A lone tyrosine sat among the leucines and lysines of a helix in the binding site of the target, a HIT domain-containing protein from the Parcubacteria group.

Target sequence: MKCVFCEKPEIMERAIVKNRLAFAFLTNIPIVSGHTLVSPVRCVKKIDDLTSEEYQAIFDLVNKLKKVYEKLFGAEGFNCAWNEGEVAGQSVPHFHLHLLPRKKGDTGITEYDPRKFLYRPGSRKESTEEELKEIAQNVKNVLVQHTYE

Starting minibinder, 69 residues: SYFNVIFPDGSSKIMNPDELKEFLKKNVKSLSDSQVDEFVEVLASVFDEPEDTLFFYAKGLFQKARSRF

Co-folded model of the target and the binder:
């Protein structure tokens, strides 16, 4: 069974550009003006399922779209993100990279405040150096064990 | 530069930048001629190295042209 990106003609109505393995289209629920989705043509759920060529095709479009958005829309920066799994907010099980063009003083089209995307000052406590060293050592220990197996 | 433009009926047409400018001026009435010219010149400069598989959707081009300015 194919997902809504594969089946719905409305997606093609919002499509802007494609190359051989990827296409870009405007989301119908934008956070900011110009909020764009970039997806592989092949219906795959997670980024680790992409081929090397699909990675290249997606980021080729992203990089070109950034230049267009800078030159024509005055974009001064970009957020790029993707979600994997429903818990992380992936509502369509077809990989899609979110590209948000940003400008100083921009506001969201919906109630979402894009100025706080990924980071909210004061919402998190800084970790101590000791905590960071312990966490890093624990991760490193697991990686060493996996390498020798 | 050339643009391979896909229409809603699934057909496509290859356009050079001047042809694309005329196409958009005819189809996007909310923009001035100079706004269309700038839009197409930027697209041509960014997509200057042609790829045989690069396609632009006509309807998306209209929406994007309207939304930029």
């Amino acid at each position: 069974m194919k997902c809504v990106f594969c089946e719905k003609p409305e997606i093609m109505e919002r499509a802007i550009v494609k190359n051989r393995l990827a296409f870009a289209f405007l989301t119908n629920i934008p956070i900011v003006s110009g909020h764009t989705l970039v997806s592989p043509v092949r219906c795959v759920k997670k980024i680790d399922d992409l081929t090397s060529e699909e990675y290249q095709a997606i980021f080729d479009l992203v990089n070109k779209l950034k230049k267009v958005y800078e030159k024509l829309f005055g974009a001064e920066g970009f957020n790029c993100a993707w979600n994997e799994g429903e818990v992380a907010g992936q509502s369509v099980p077809h990989f899609h990279l979110h590209l948000l063009p940003r400008k100083k003083g921009d506001t969201g089209i919906t109630e979402y405040d894009p100025r706080k995307f990924l980071y909210r000052p004061g919402s998190r406590k800084e970790s101590t150096e000791e905590e960071l060293k312990e966490i890093a050592q624990n991760v490193k220990n697991v990686l060493v064990q996996h390498t020798y197996e | 530069s050339y643009f391979n433009v896909i229409f809603p009926d699934g057909s496509s047409k290859i356009m050079n930048p001047d042809e694309l400018k005329e196409f958009l001026k005819k189809n996007v009435k909310s923009l001035s001629d100079s706004q269309v010219d700038e839009f197409v010149e930027v697209l041509a400069s960014v997509f200057d190295e042609p790829e045989d598989t690069l396609f632009f959707y006509a309807k998306g081009l209209f929406q994007k042209a309207r939304s930029r300015f």

That tyrosine, Y69, accepted a hydrogen bond from K64 in the binder's third helix. The binder's second helix lay against target K64, K67, V68, K71 and L72, while its third strand paired with the target strand at K18. Each candidate was made from the best design so far, called the template. None was synthesized or tested; all structures and binding effects were predicted.

## Candidate 1: S45D/F47W

With S45D/F47W, the binder was predicted to grip more loosely than the template. D45, in the second helix, formed a salt bridge with target K71, and loop residue W47 added target V68 to its contacts with V17 and K64. However, binder K59 lost its salt bridge to target E13. Neither substitution could be blamed alone, and both were discarded.

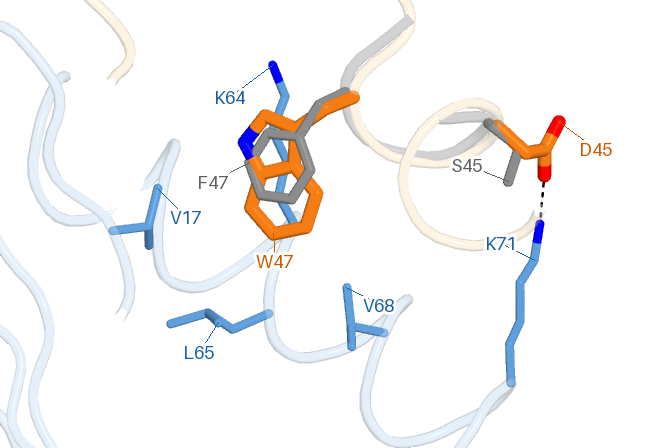
S45D/F47W, with old side chains in gray, new ones in orange, and target V17, K64, L65, V68 and K71 in blue. Here and below, any dashes link polar atoms that lie close in one sampled model; the text counts only contacts that most of the models share.

## Candidate 2: T53E

Predicted binding by the T53E variant surpassed that of the template. The loop threonine had only grazed target K18 and N19, whereas glutamate rested against R20. Its greater reach and negative charge plausibly suited the arginine, although no salt bridge appeared. T53E was carried forward.

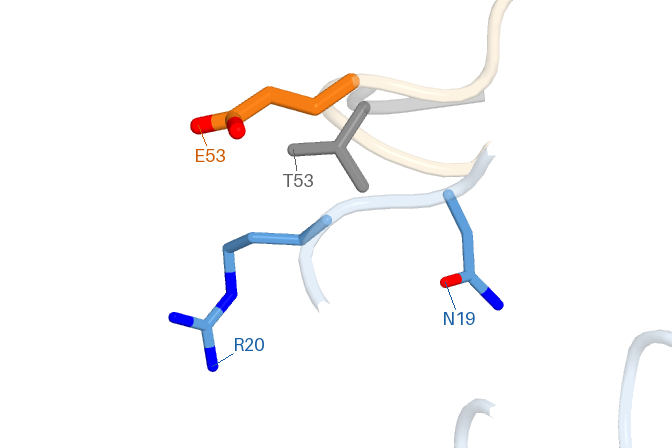
T53E beside target N19 and R20.

## Candidate 3: L54I

According to the structural model, L54I greatly decreased binding. The loop leucine had rested on target N19, but isoleucine only brushed I16 and V17. The binder shifted, losing the backbone hydrogen bond from F55 to target K18 and the contact of E53 with target R20. Branching next to the backbone may have disturbed the approach to the strand, and L54 stayed.

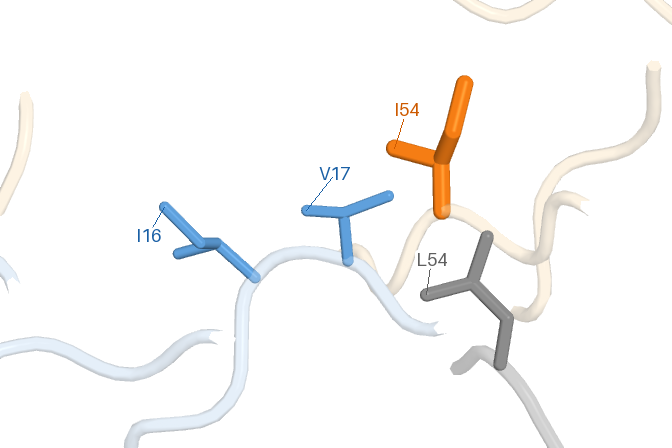
L54I near target I16 and V17, with the old binder laid onto the new pose.

## Candidate 4: K59H

Once K59H was made, the binder was expected to hold about as tightly as the template. Histidine at this third-helix position still touched target E13 but gave up lysine's salt bridge, suggesting that the charge pair contributed little. The template was unchanged.

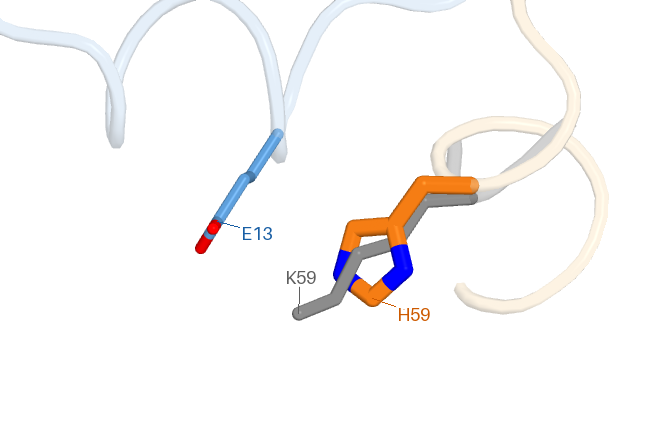
K59H beside target E13.

## Candidate 5: F55E/Y57N

Computed binding by F55E/Y57N trailed far behind that of the template. Strand residues F55 and Y57 had made backbone hydrogen bonds to target K18 and I16, with Y57 also covering M12 and A15 through K18. The variant could not be placed reliably and was dropped. Exchanging both rings for polar groups probably undermined packing and strand pairing.

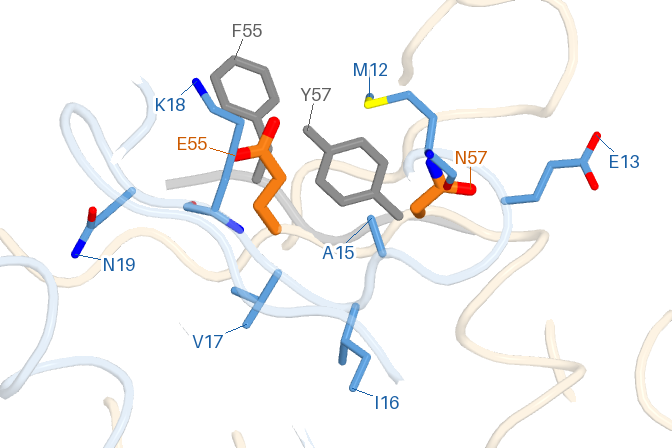
F55E/Y57N laid onto the earlier design's pose, near target M12, E13 and A15 through N19.

## Candidate 6: Y57L

In the model, Y57L sharply reduced binding. Tyrosine's broad contact with the target strand gave way to a glancing touch on E13, and the binder moved, separating E53 from target R20 and L54 from target N19. Hydrophobicity alone seemed unable to replace the long, flat ring, so Y57 remained.

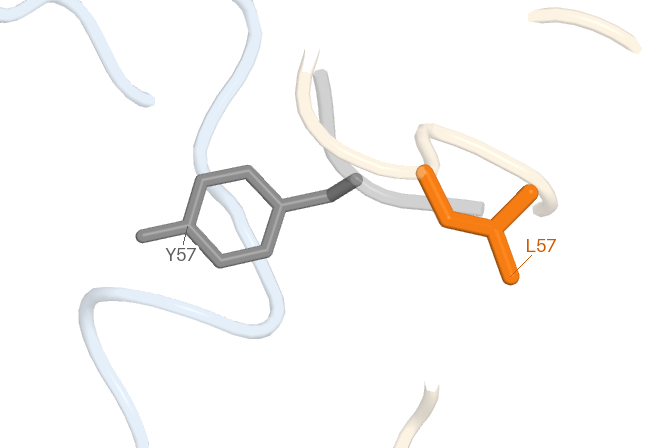
Y57L, with the old binder laid onto the new pose and no target residue close enough to draw.

## Candidate 7: V46I

With V46I, the predicted grip was much looser than the template's. This second-helix valine had fitted among target K64, K67, V68 and K71. Isoleucine kept all but K71, yet the binder shifted and its E38 left target L72. The space apparently had no room for an extra carbon, and valine was retained.

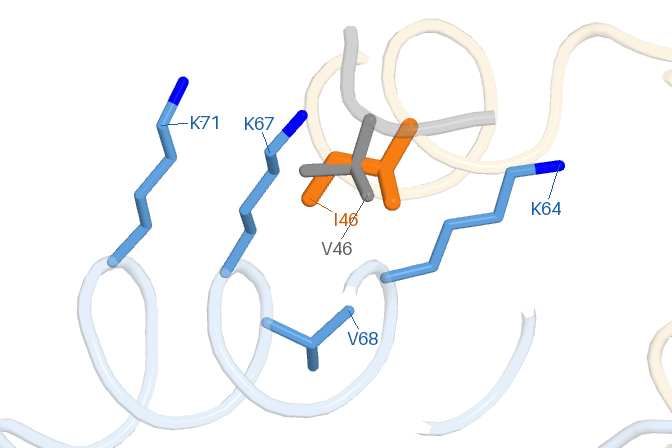
V46I among target K64, K67, V68 and K71.

## Candidate 8: E51F/Y57V

Modelled binding by E51F/Y57V fell far short of the template's. The pair removed a loop glutamate that formed a salt bridge with target K64, along with the tyrosine covering the target strand. No dependable pose emerged, and the pair was rejected. Losing Y57 was a plausible cause, given Y57L, but E51F could also have contributed.

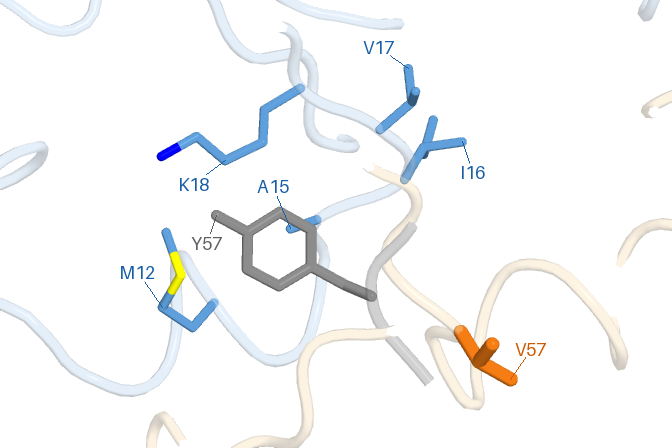
Y57V near target M12 and A15 through K18.

## Candidate 9: Q63E/R68L

The model indicated that Q63E/R68L, both in the third helix, increased binding. Binder R68 had touched target F73; leucine kept that contact and reached S33 and G34, while binder L61 gained target I16. Q63 had skimmed target E13, R14 and L26, and E63 found no steady partner. Leucine may have better suited the aromatic neighbour, but the effects were not separated. Both substitutions entered the template.

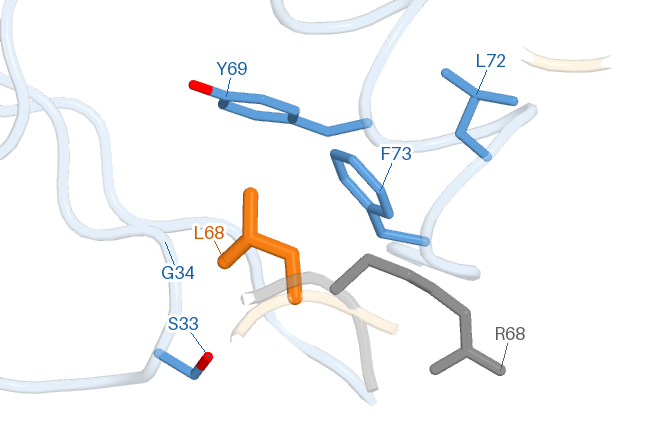
R68L near target S33, G34, Y69, L72 and F73.

## Candidate 10: L54I

When L54I was made in the updated template, the binder was predicted to grip far more loosely. Both side chains touched the target strand only lightly, yet the binder again moved, parting E51 from target K64 and E53 from target R20. The repetition pointed to a role in shaping the loop, and leucine stayed.

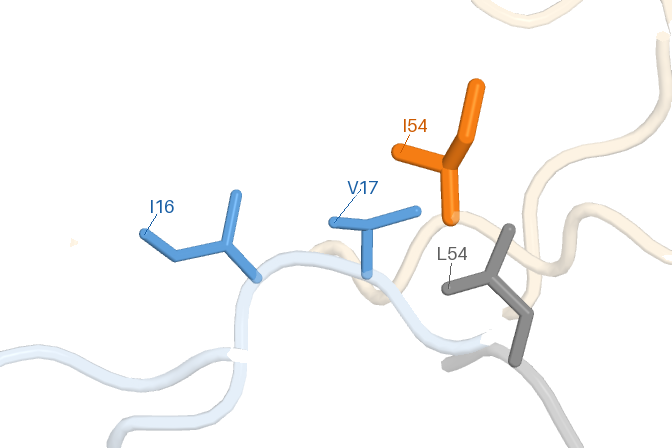
L54I beside target I16 and V17, with the old binder overlaid on the new pose.

## Candidate 11: K64F

Predicted binding by the K64F variant exceeded that of the template. By this stage binder K64 had lost its packing against target Y69 and F73 and merely grazed E13 and L26. Phenylalanine settled against target I16, L65, V68 and Y69, a largely nonpolar cluster that presumably welcomed a ring more than a charge. K64F was carried forward.

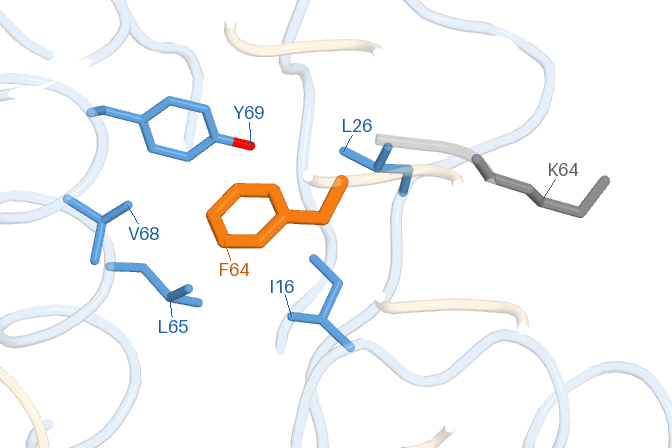
K64F among target I16, L26, L65, V68 and Y69, with the old binder laid onto the new pose.

## Candidate 12: L43F

According to the model, L43F left binding essentially unaffected. The larger second-helix side chain made fuller contact with target V68, but binder V42 lost that same partner and Y57 lost its backbone hydrogen bond to target I16. Gains and losses may have cancelled, and L43 was kept.

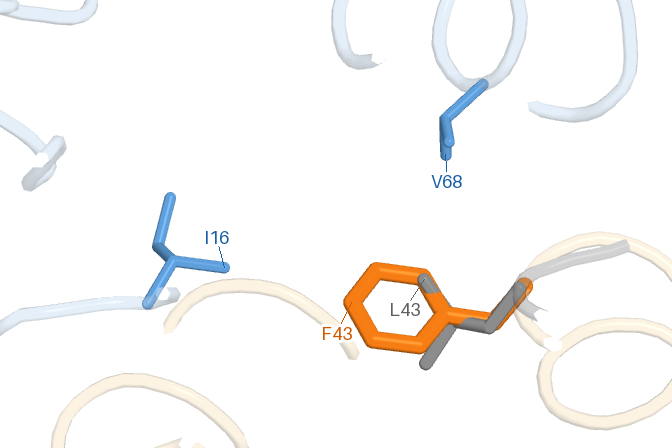
L43F near target I16 and V68.

## Candidate 13: F47L

With F47L, the binder was expected to hold more loosely than the template. The loop phenylalanine had spanned target V17 in the strand and K64 in the helix, whereas leucine scarcely reached the lysine. Binder V46 also lost target K64. Leucine seemed too small to join the two surfaces, and F47 remained.

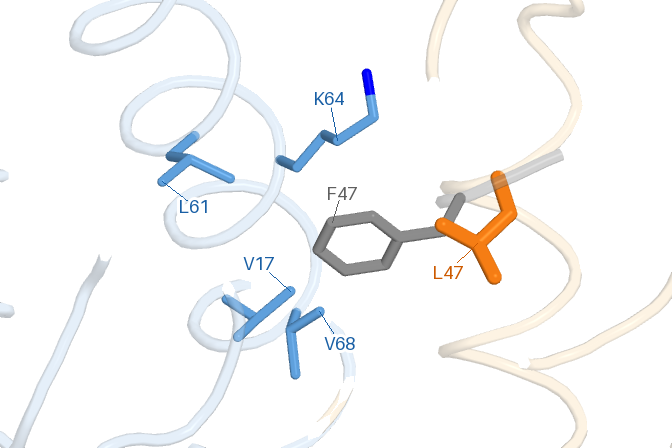
F47L near target V17, L61, K64 and V68.

## Candidate 14: S45Y/L54Q

Computed binding by S45Y/L54Q resembled that of the template, which was retained. Y45 leaned on target K71, which serine had hardly reached, and Q54 kept target V17 while losing N19. Unless tyrosine masked a loss, this tolerance of glutamine suggested that shape near the backbone mattered more at position 54 than hydrophobicity.

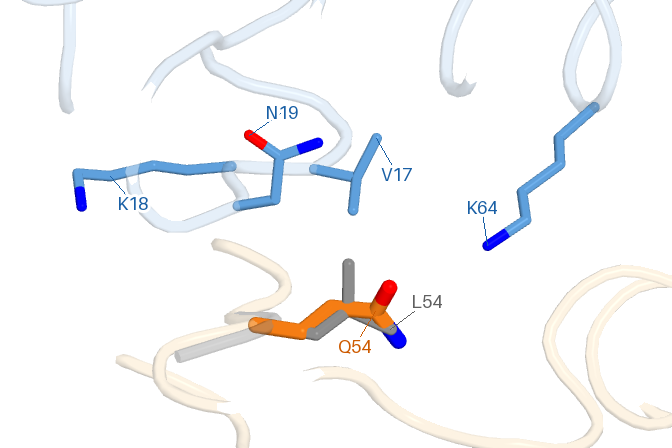
L54Q near target V17, K18, N19 and K64.

## Candidate 15: F47L/L68R

In the structural model, F47L/L68R greatly decreased binding. L47 again lost target V17, and R68 traded leucine's packing on target Y69 and L72 for a faint contact with F73. Binder F64 also lost target L65. Because F47L alone had cost less, the comparison supported leucine at position 68. Neither substitution was kept.

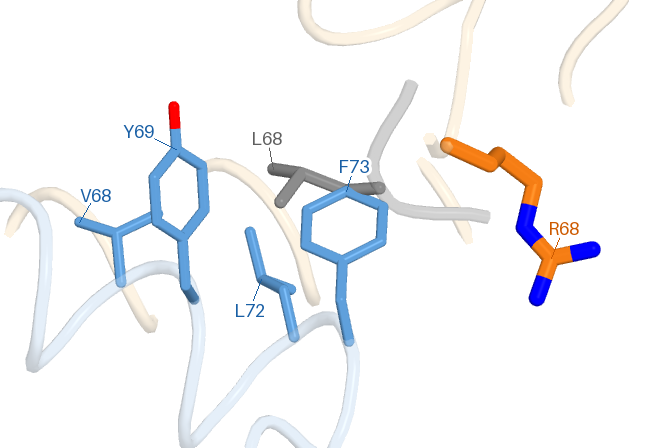
L68R near target V68, Y69, L72 and F73.

## Candidate 16: K59R

Once K59R was made, the predicted grip was about as tight as the template's. Arginine preserved lysine's contact with target R14 and added a salt bridge to E13. As with K59H, that charge pair seemed to matter little, perhaps because water competed for it. K59 stayed.

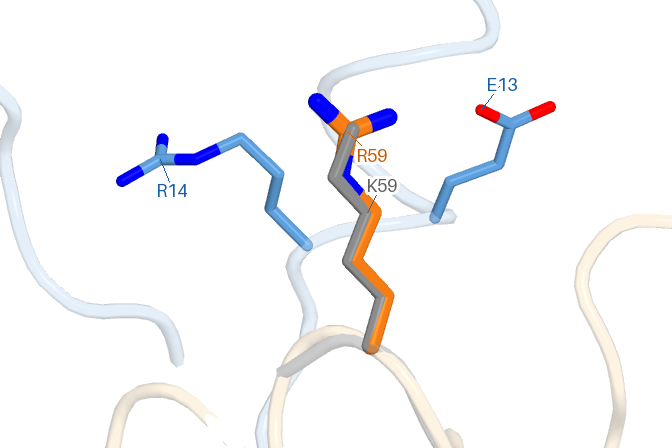
K59R beside target E13 and R14.

## Candidate 17: F64L

Modelled binding by the F64L variant trailed that of the template. Leucine still met target I16 and Y69 but no longer reached L65 or V68, and binder E63 lost a salt bridge it had by then formed with target R14. The cluster apparently needed the bulk of the ring, so F64 was retained.

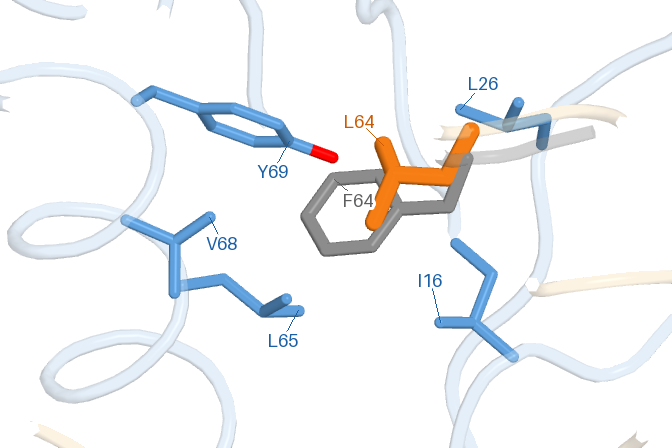
F64L among target I16, L26, L65, V68 and Y69.

## Candidate 18: V42M/E53Y

The model indicated that V42M/E53Y decreased binding, and the pair was discarded. M42 kept valine's contacts with target V68, K71 and L72, and Y53 still lay on target R20, so these contacts did not explain the result. Elsewhere, binder E51 lost its salt bridge to target K64 and L54 left target V17, changes attributable to neither substitution alone.

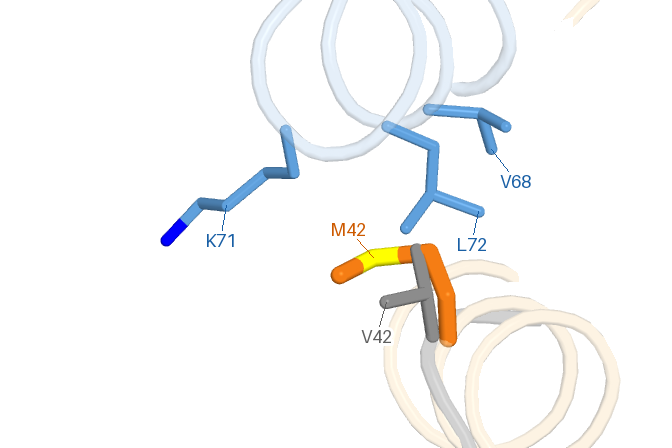
V42M beside target V68, K71 and L72.

## The resulting design

The best design was candidate 11, carrying T53E/Q63E/K64F/R68L. It was predicted to bind far better than the starting minibinder, with a confidently modelled interface.

Final sequence: SYFNVIFPDGSSKIMNPDELKEFLKKNVKSLSDSQVDEFVEVLASVFDEPEDELFFYAKGLFEFARSLF

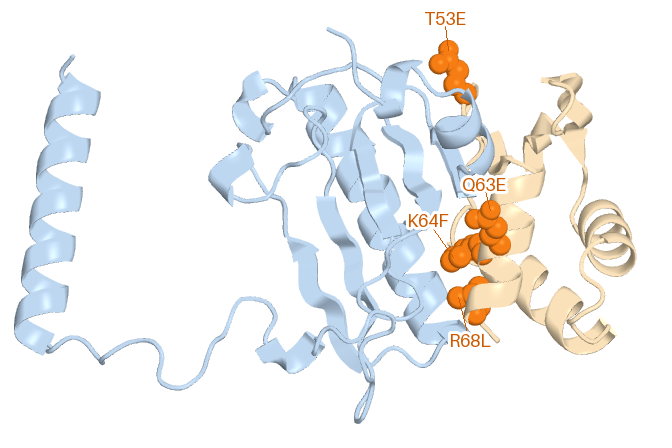
The final complex, with the target in pale blue, the binder in pale orange and side chains that differ from the start as orange spheres.

The predictions favored a binder that paired with the target strand through F55 and Y57 and covered the neighbouring helix with nonpolar side chains. They preferred an aromatic ring at binder position 57, a compact valine at 46, and phenylalanine at 47 to span target V17 and K64. In the third helix, they favored phenylalanine at 64 against target I16, L65, V68 and Y69, and leucine at 68 against target Y69 and L72. Glutamate at 53 suited target R20, while binder positions 43 and 59 tolerated the alternatives tried.

The changes to avoid, by the same predictions, were isoleucine at binder positions 46 or 54, loss of the rings at 47, 57 or 64, and a return to positive charge at 64 or 68. Added salt bridges did not reliably improve computed binding, which appeared to depend more on side chains that fitted the target's nonpolar surfaces without displacing the binder.